# Nanobody design against the Shedu protein SduA

The target was an Enterobacteriaceae protein containing the Shedu SduA C-terminal domain; the sequence used may cover only one domain. Its binding site was mostly helical, with a short strand and several loop residues.

Target sequence: MKKLVKHTYSSANALVQLDDFEKMLSSNQTLNEQKQVLPFFKTRPDLSLLISHQLPILRFADCYAHEFDIYGDFVADLIVGDSKTNEYLLIEFENGNEDSIFKRKGKKATPDWAPRFESAHSQIMDWIWKLEDMRSSIDFTNTFGARRAKFNGLIITGKGMNLDPQEIDRLDWRTSSTTIGTSKILCLSFDDLLENFKLHISLYK

Starting nanobody (VHH): DVQLVESGGGLVQPGGSLRLSCAASESISSRYNLAWYRQGPGEQRELVAVILANGNELYADSVKGRFTISRDNAKNMVYLLMSNLRPEDTAVYYCNRGNEEPWGQGTQVTVSS

Predicted structure:
Amino acid sequence: MKKLVKHTYSSANALVQLDDFEKMLSSNQTLNEQKQVLPFFKTRPDLSLLISHQLPILRFADCYAHEFDIYGDFVADLIVGDSKTNEYLLIEFENGNEDSIFKRKGKKATPDWAPRFESAHSQIMDWIWKLEDMRSSIDFTNTFGARRAKFNGLIITGKGMNLDPQEIDRLDWRTSSTTIGTSKILCLSFDDLLENFKLHISLYK
Amino acid sequence: DVQLVESGGGLVQPGGSLRLSCAASESISSRYNLAWYRQGPGEQRELVAVILANGNELYADSVKGRFTISRDNAKNMVYLLMSNLRPEDTAVYYCNRGNEEPWGQGTQVTVSS
């Protein structure tokens, strides 16, 4: 497995990287995962760590890896972690579109979950399953620091969405009511992420 | 546009406590971040506390451990519980959905012996 890279968060660097992120969002109506989102975060380690710092489940991260190999079976877009507590967040990026989470088919009153959202959710479930399957290996302990390392998932997708109240309730229920063992899978839009970054950096300049 | 109206300010002695309230003109969804700012005499408005939509609470170092932000979505209310108040906490306090216009009138907090 690929080793996690140690990195000390720098708020000064994060502020510069945040400016780049805001420009990417404001300059593009939609975001392409492969051409825009993945390359953007690969060169911006302070923003990559900041994804966790503004969340309630992993409030500090000092290590990361992009395109993280999970025992040859899967590749996570990004993992971030706290090497002192052995807590990690597995991140799947997807496209930033208005219909990234829900899509309407024909005249249905209630939209379906978008296929790429369902695929992202399923991928994270498999990542967590594989990590649980390998927990007793020496390689697992060498990578994550302890057999008791904790994992949660995050899907980052959607841009310019106007979710109605039912869609908000459905998403909240799915993220709050679904666990894989003790692990949760959260979801943020790119717009949510930008706003949260701004607020966090404003407080901890 | 959601209108936010601040209340609960007043004159208090050092070491005292106050609870500020922020009433929203329409439903505040669990999807919104909500924040308290303050502006002291001759100073720029500064962010004091945030409750993120995901429930995470963030605090400026100057108030950490003394102030608590909370929300009650059923009542469309945001609160700031301030304890162990100091003279430097004297300011007009504002509630906002980020750093965005329009700002409310605010509520004055004065900490003086």

All structures and binding outcomes here were computed, not measured. Numbering runs sequentially along each chain and follows no antibody scheme. Edits always refer to the binder.

## Trial 1

Variant p.Asn33Lys + p.Asn54Arg + p.Asn56His was predicted to be strongly affinity-lowering. In the starting design, CDR1 Asn33 hydrogen-bonded to target Glu195 and Asn196 and rested against Leu199. In CDR2, Asn54 bonded to the backbone of target Gln54, and Asn56 lay against target Pro56.

The variant could not be placed reliably on the target. Larger, more basic side chains may have disrupted these contacts, but no single edit could be blamed. The starting nanobody remained the working design.

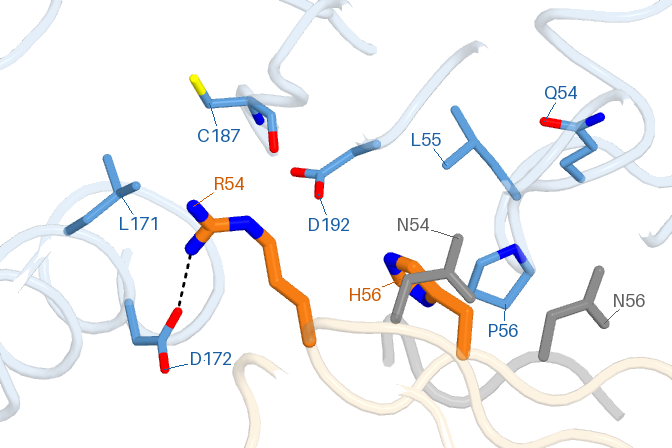
Edits p.Asn54Arg + p.Asn56His near target Gln54, Leu55 and Pro56, with old side chains gray, new ones orange and target residues blue. The close-ups each come from a single predicted structure, whose polar contacts are dashed; the description keeps to bonds found in a majority of the models.

## Trial 2

The p.Asn33Ser + p.Leu52Met + p.Leu58Val variant showed greatly reduced predicted binding and was dropped. Besides replacing Asn33, it altered two CDR2 contacts: Leu52 against target Asn196, and Leu58 against target His200 and Leu203. No dependable complex emerged, so it was only an inference that the shorter serine and valine fell short of their partners.

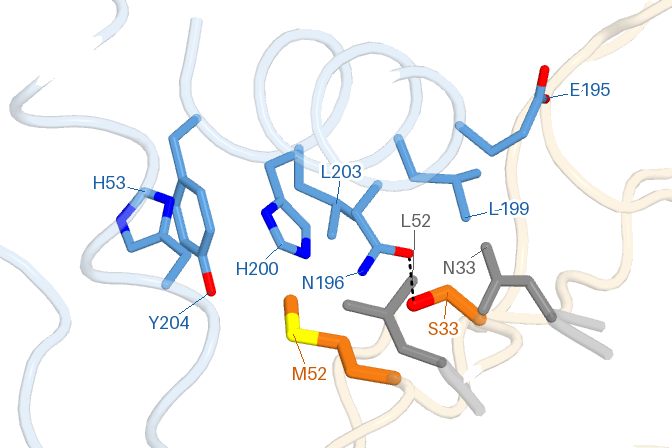
Edits p.Asn33Ser + p.Leu52Met near target Glu195, Asn196 and Leu199.

## Trial 3

The p.Leu52Asn variant bound the target worse, according to the prediction, and was discarded. Leucine had leaned on target Asn196, whereas asparagine only grazed target His53 and Gln54. Binder Asn33 also lost its hydrogen bond to target Glu195, suggesting that the nonpolar leucine had helped seat the neighbouring polar contacts.

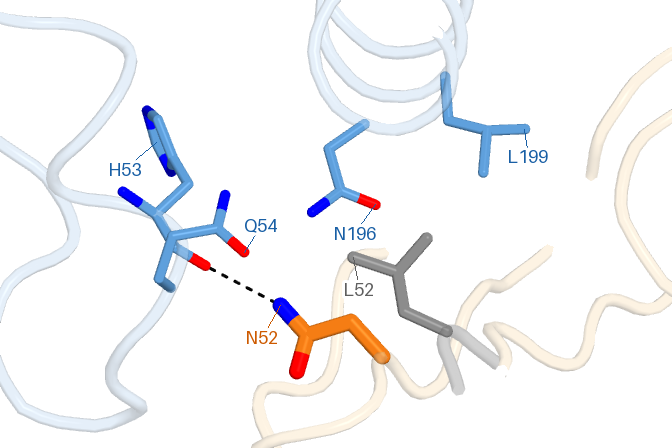
Edit p.Leu52Asn with target His53, Gln54, Asn196 and Leu199.

## Trial 4

The way I read the prediction, p.Asn54Tyr was a large gain for binding. Asparagine had offered a hydrogen bond to the backbone of target Gln54. Tyrosine instead lay against target Thr175 and the Leu186–Cys187–Leu188 strand, and hydrogen-bonded to the Cys187 backbone.

Tyrosine probably suited this patch because its ring can cover nonpolar surface while its hydroxyl can satisfy an exposed backbone group. The edit entered the working design.

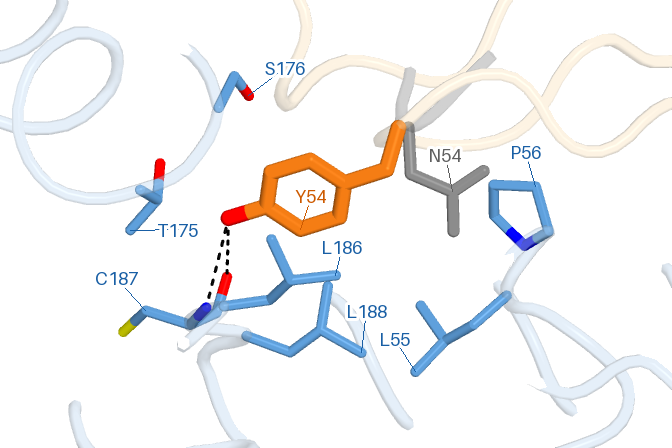
Edit p.Asn54Tyr with target Thr175, Leu186, Cys187 and Leu188.

## Trial 5

Variant p.Tyr59Arg was predicted to be affinity-preserving and was not adopted. This CDR2 position hydrogen-bonded to target Tyr204 through its own backbone, both before and after the edit. Such a bond needs no particular side chain, which likely explained the tolerance.

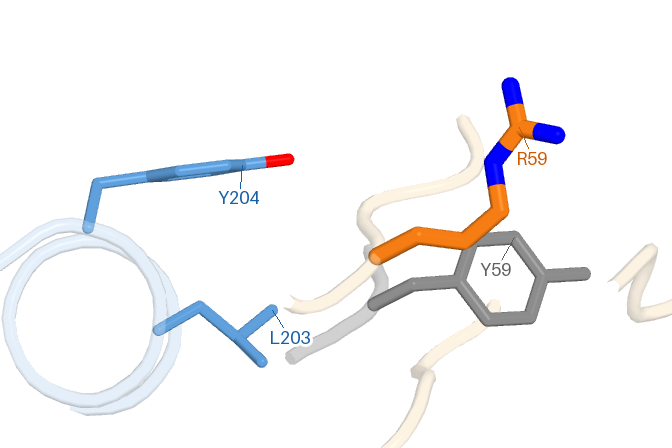
Edit p.Tyr59Arg beside target Leu203 and Tyr204.

## Trial 6

The p.Ser30Gly variant showed essentially unchanged computed binding. Ser30 in CDR1 had hydrogen-bonded to target Asp172, which glycine merely brushed. The bond apparently added little, as often happens when water can serve either partner equally well. The working design kept serine.

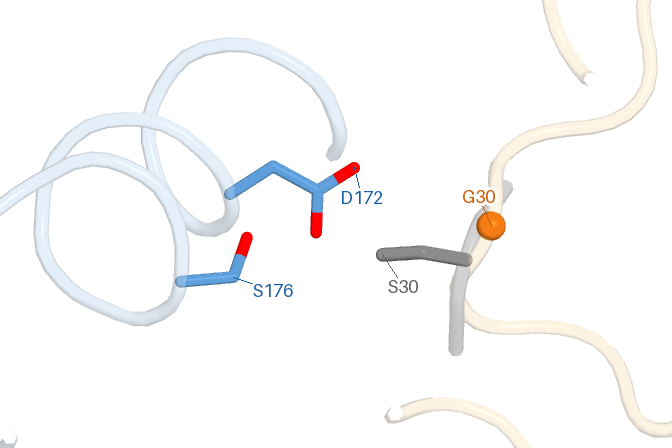
Edit p.Ser30Gly near target Asp172 and Ser176.

## Trial 7

The p.Ser29Tyr + p.Asn33Ile + p.Leu52Asp variant was expected to bind far worse and was set aside. Binder Ser29, in CDR1, had only skimmed target Ile168 and Asp172, and binder Leu52 by now made just light contact with target Gln54, Asn196 and Leu199.

The variant had no trustworthy bound arrangement. Isoleucine's side chain cannot reproduce the hydrogen bonds of Asn33, and aspartate may have brought an unwelcome charge near target Leu199, but the effects could not be separated.

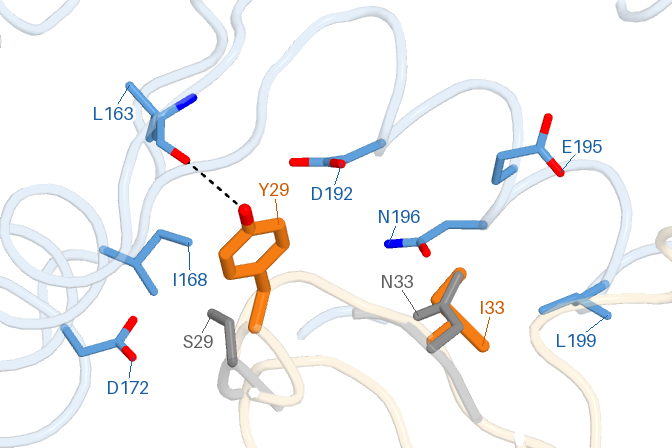
Edits p.Ser29Tyr + p.Asn33Ile with target Ile168, Asp172, Glu195 and Asn196.

## Trial 8

As I see it, p.Asn99Leu was a predicted gain for binding. Asn99 in CDR3 had made no lasting contact, while leucine settled against target Glu195, Lys198 and Leu199. Glutamate and lysine have nonpolar stems beneath their charged tips, so together with Leu199 they plausibly offered a hydrophobic ledge along the helix. The edit joined Tyr54 in the working design.

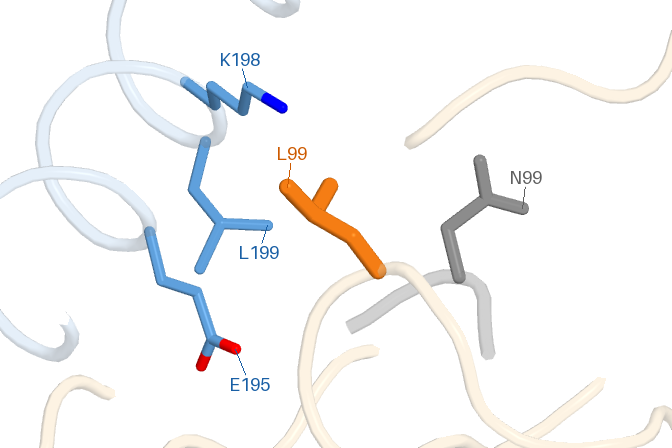
Edit p.Asn99Leu with target Glu195, Lys198 and Leu199.

## Trial 9

Variant p.Leu58Lys was modelled as affinity-preserving and was not kept. Leucine had rested on target His200 and Leu203. Lysine retained the Leu203 contact and hydrogen-bonded to His200 and the backbone of target His53, while binder Tyr54 gained contact with target Leu55 and Ser176. The cost of stripping water from a charged group may have cancelled the added interactions.

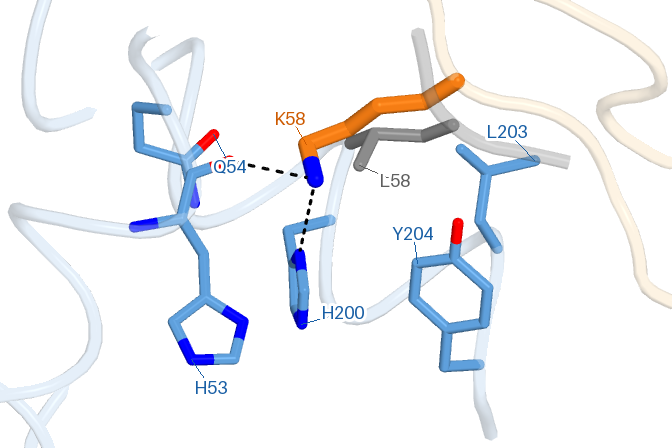
Edit p.Leu58Lys among target His53, His200 and Leu203.

## Trial 10

The p.Tyr59Phe variant showed about the same predicted binding. In the working design, Tyr59 now only grazed target Leu203 and Tyr204; with phenylalanine, the backbone hydrogen bond to Tyr204 returned. Neither that bond nor the lost hydroxyl seemed to matter much, and tyrosine stayed.

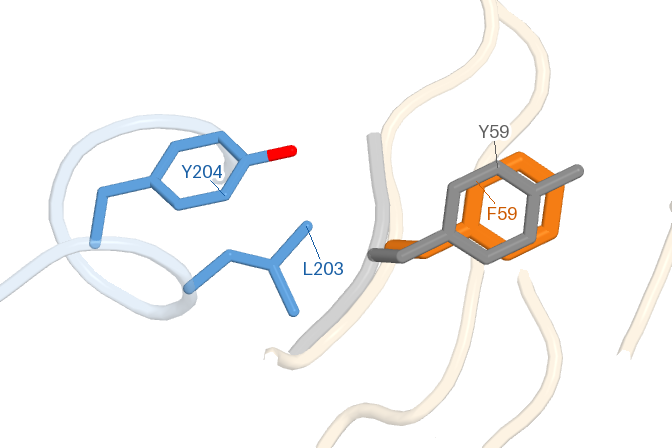
Edit p.Tyr59Phe beside target Leu203 and Tyr204.

## Trial 11

The p.Glu57Val variant was expected to bind about equally and was not carried forward. Neither side chain at this CDR2 position engaged the target consistently, in keeping with the outcome. Elsewhere, binder Leu52 gained contact with target Leu199, and binder Ser30 lost its bond to target Asp172.

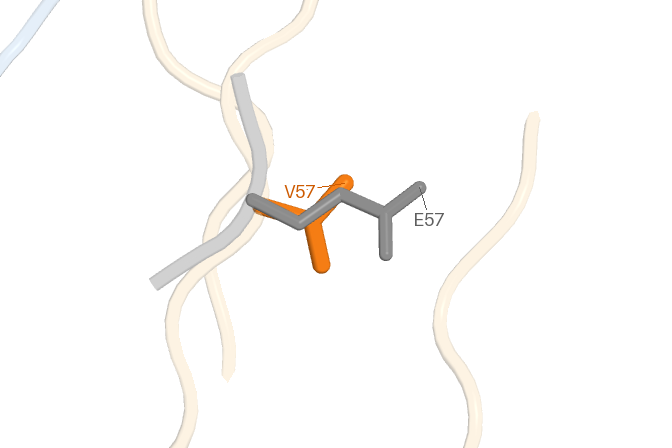
Edit p.Glu57Val, with no target residue near enough to draw.

## Trial 12

On my reading, p.Gly55Ile was a loss for modelled binding. Both residues made only glancing contact with target Pro56, and binder Asn56 even gained a hydrogen bond to the backbone of target Leu55, so the contacts did not explain the result. The CDR2 turn may have needed backbone angles that glycine adopts more easily than a branched residue. Glycine was retained.

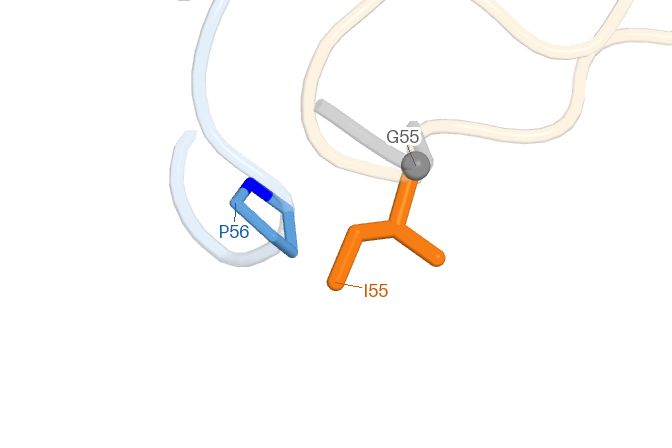
Edit p.Gly55Ile next to target Pro56.

## Trial 13

Variant p.Arg31Leu + p.Asn56Val + p.Glu100Arg was predicted to be affinity-enhancing. In CDR1, Arg31 had contacted target Leu171 and formed a salt bridge with Asp192. Leucine gave up the bridge and nestled against target Ile168, Leu171 and Asp172. In CDR2, Asn56 had bonded to the backbone of target His53 and touched Leu55 and Pro56. Valine lost that bond but lay against target Gln54, Leu55, Pro56 and Arg59. In CDR3, Glu100 had lacked a stable partner, whereas arginine formed a salt bridge with target Glu195.

Binder Tyr32 and Tyr54 also gained contact with target Ile168 and Ser176, respectively, while binder Leu99 lost contact with target Glu195. Both nonpolar fit and charge matching may have helped, though no edit was tested alone. All three entered the working design.

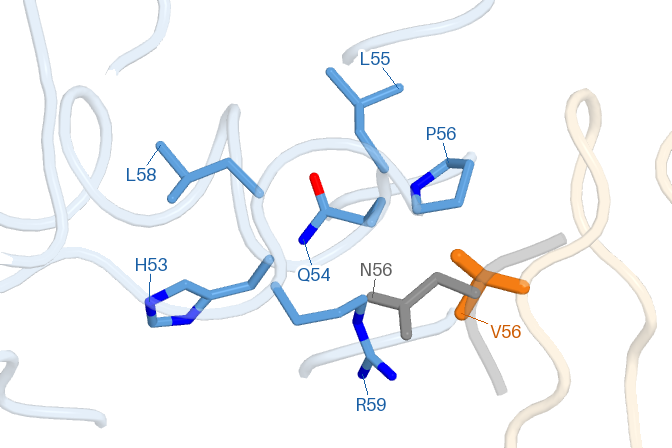
Edit p.Asn56Val with target His53, Gln54, Leu55, Pro56 and Arg59.

## Trial 14

The p.Asn33Thr + p.Leu52Ile + p.Tyr59Asp variant showed reduced computed binding and was dropped. Threonine kept the hydrogen bond to target Asn196 but lost the Glu195 bond and the Leu199 contact. Isoleucine touched target Asn196 as well as leucine's partner, Gln54. Aspartate, like tyrosine, only skimmed target Leu203 and Tyr204.

Binder Leu99 regained contact with target Glu195 and bonded to it through its own backbone, but binder Leu31 and Leu58 lost touch with target Ile168 and Tyr204, respectively. The diminished contacts at position 33 were a plausible but unproven cause.

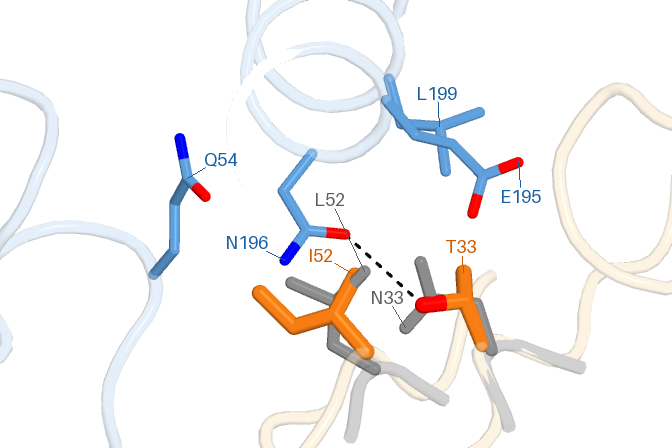
Edits p.Asn33Thr + p.Leu52Ile with target Gln54, Glu195, Asn196 and Leu199.

## Trial 15

The p.Tyr54Pro variant bound worse in the prediction, so tyrosine stayed. Proline kept only the contact with target Pro56, giving up Thr175, Ser176 and the Leu186–Leu188 strand, including the Cys187 backbone bond. Like asparagine before it, proline was probably too short to reach this patch.

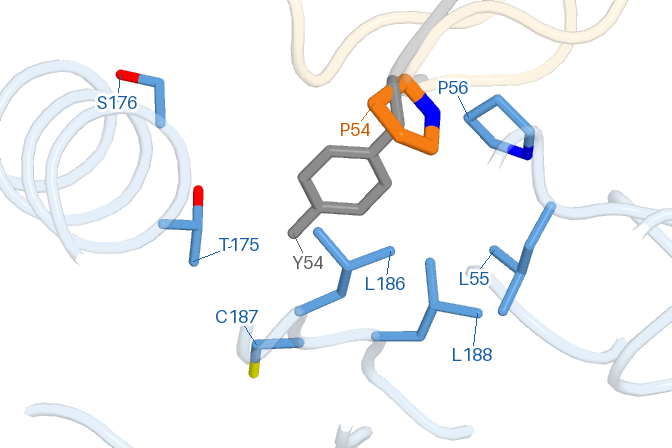
Edit p.Tyr54Pro with target Pro56, Thr175, Ser176 and Leu186–Leu188.

## The best design and what the target favored

The overall best design carried p.Arg31Leu + p.Asn54Tyr + p.Asn56Val + p.Asn99Leu + p.Glu100Arg. Its predicted binding was far better than the starting nanobody's, and its interface was modelled with confidence.

Final sequence: DVQLVESGGGLVQPGGSLRLSCAASESISSLYNLAWYRQGPGEQRELVAVILAYGVELYADSVKGRFTISRDNAKNMVYLLMSNLRPEDTAVYYCNRGLREPWGQGTQVTVSS

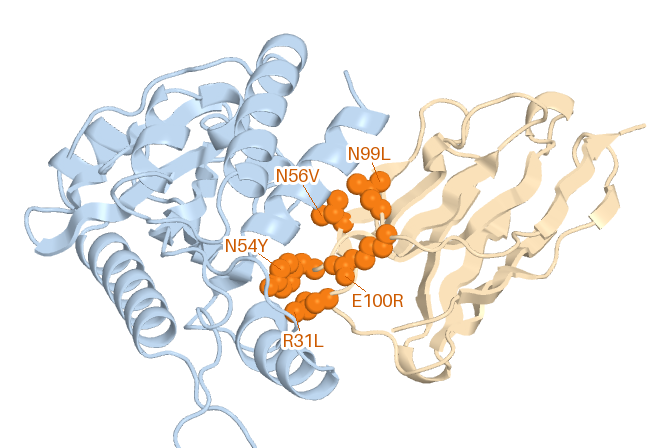
The whole final complex, with the target pale blue, the binder pale orange and side chains that differ from the start as orange spheres.

The predictions most clearly favored tyrosine at binder position 54, reaching the target strand around Cys187, and leucine at 99, against target Lys198 and Leu199. As a group, they also favored nonpolar side chains at binder positions 31 and 56 with a positive charge at 100, opposite target Glu195. Binder Asn33 looked worth keeping for its bonds to target Glu195 and Asn196: every variant replacing it fared worse, though each included other edits.

Single edits at binder positions 30, 57, 58 and 59 made little predicted difference, even when they added hydrogen bonds. The predictions favored keeping binder Leu52 and Gly55, and avoiding a small polar residue at 52, a bulky branched one at 55 and a short one at 54.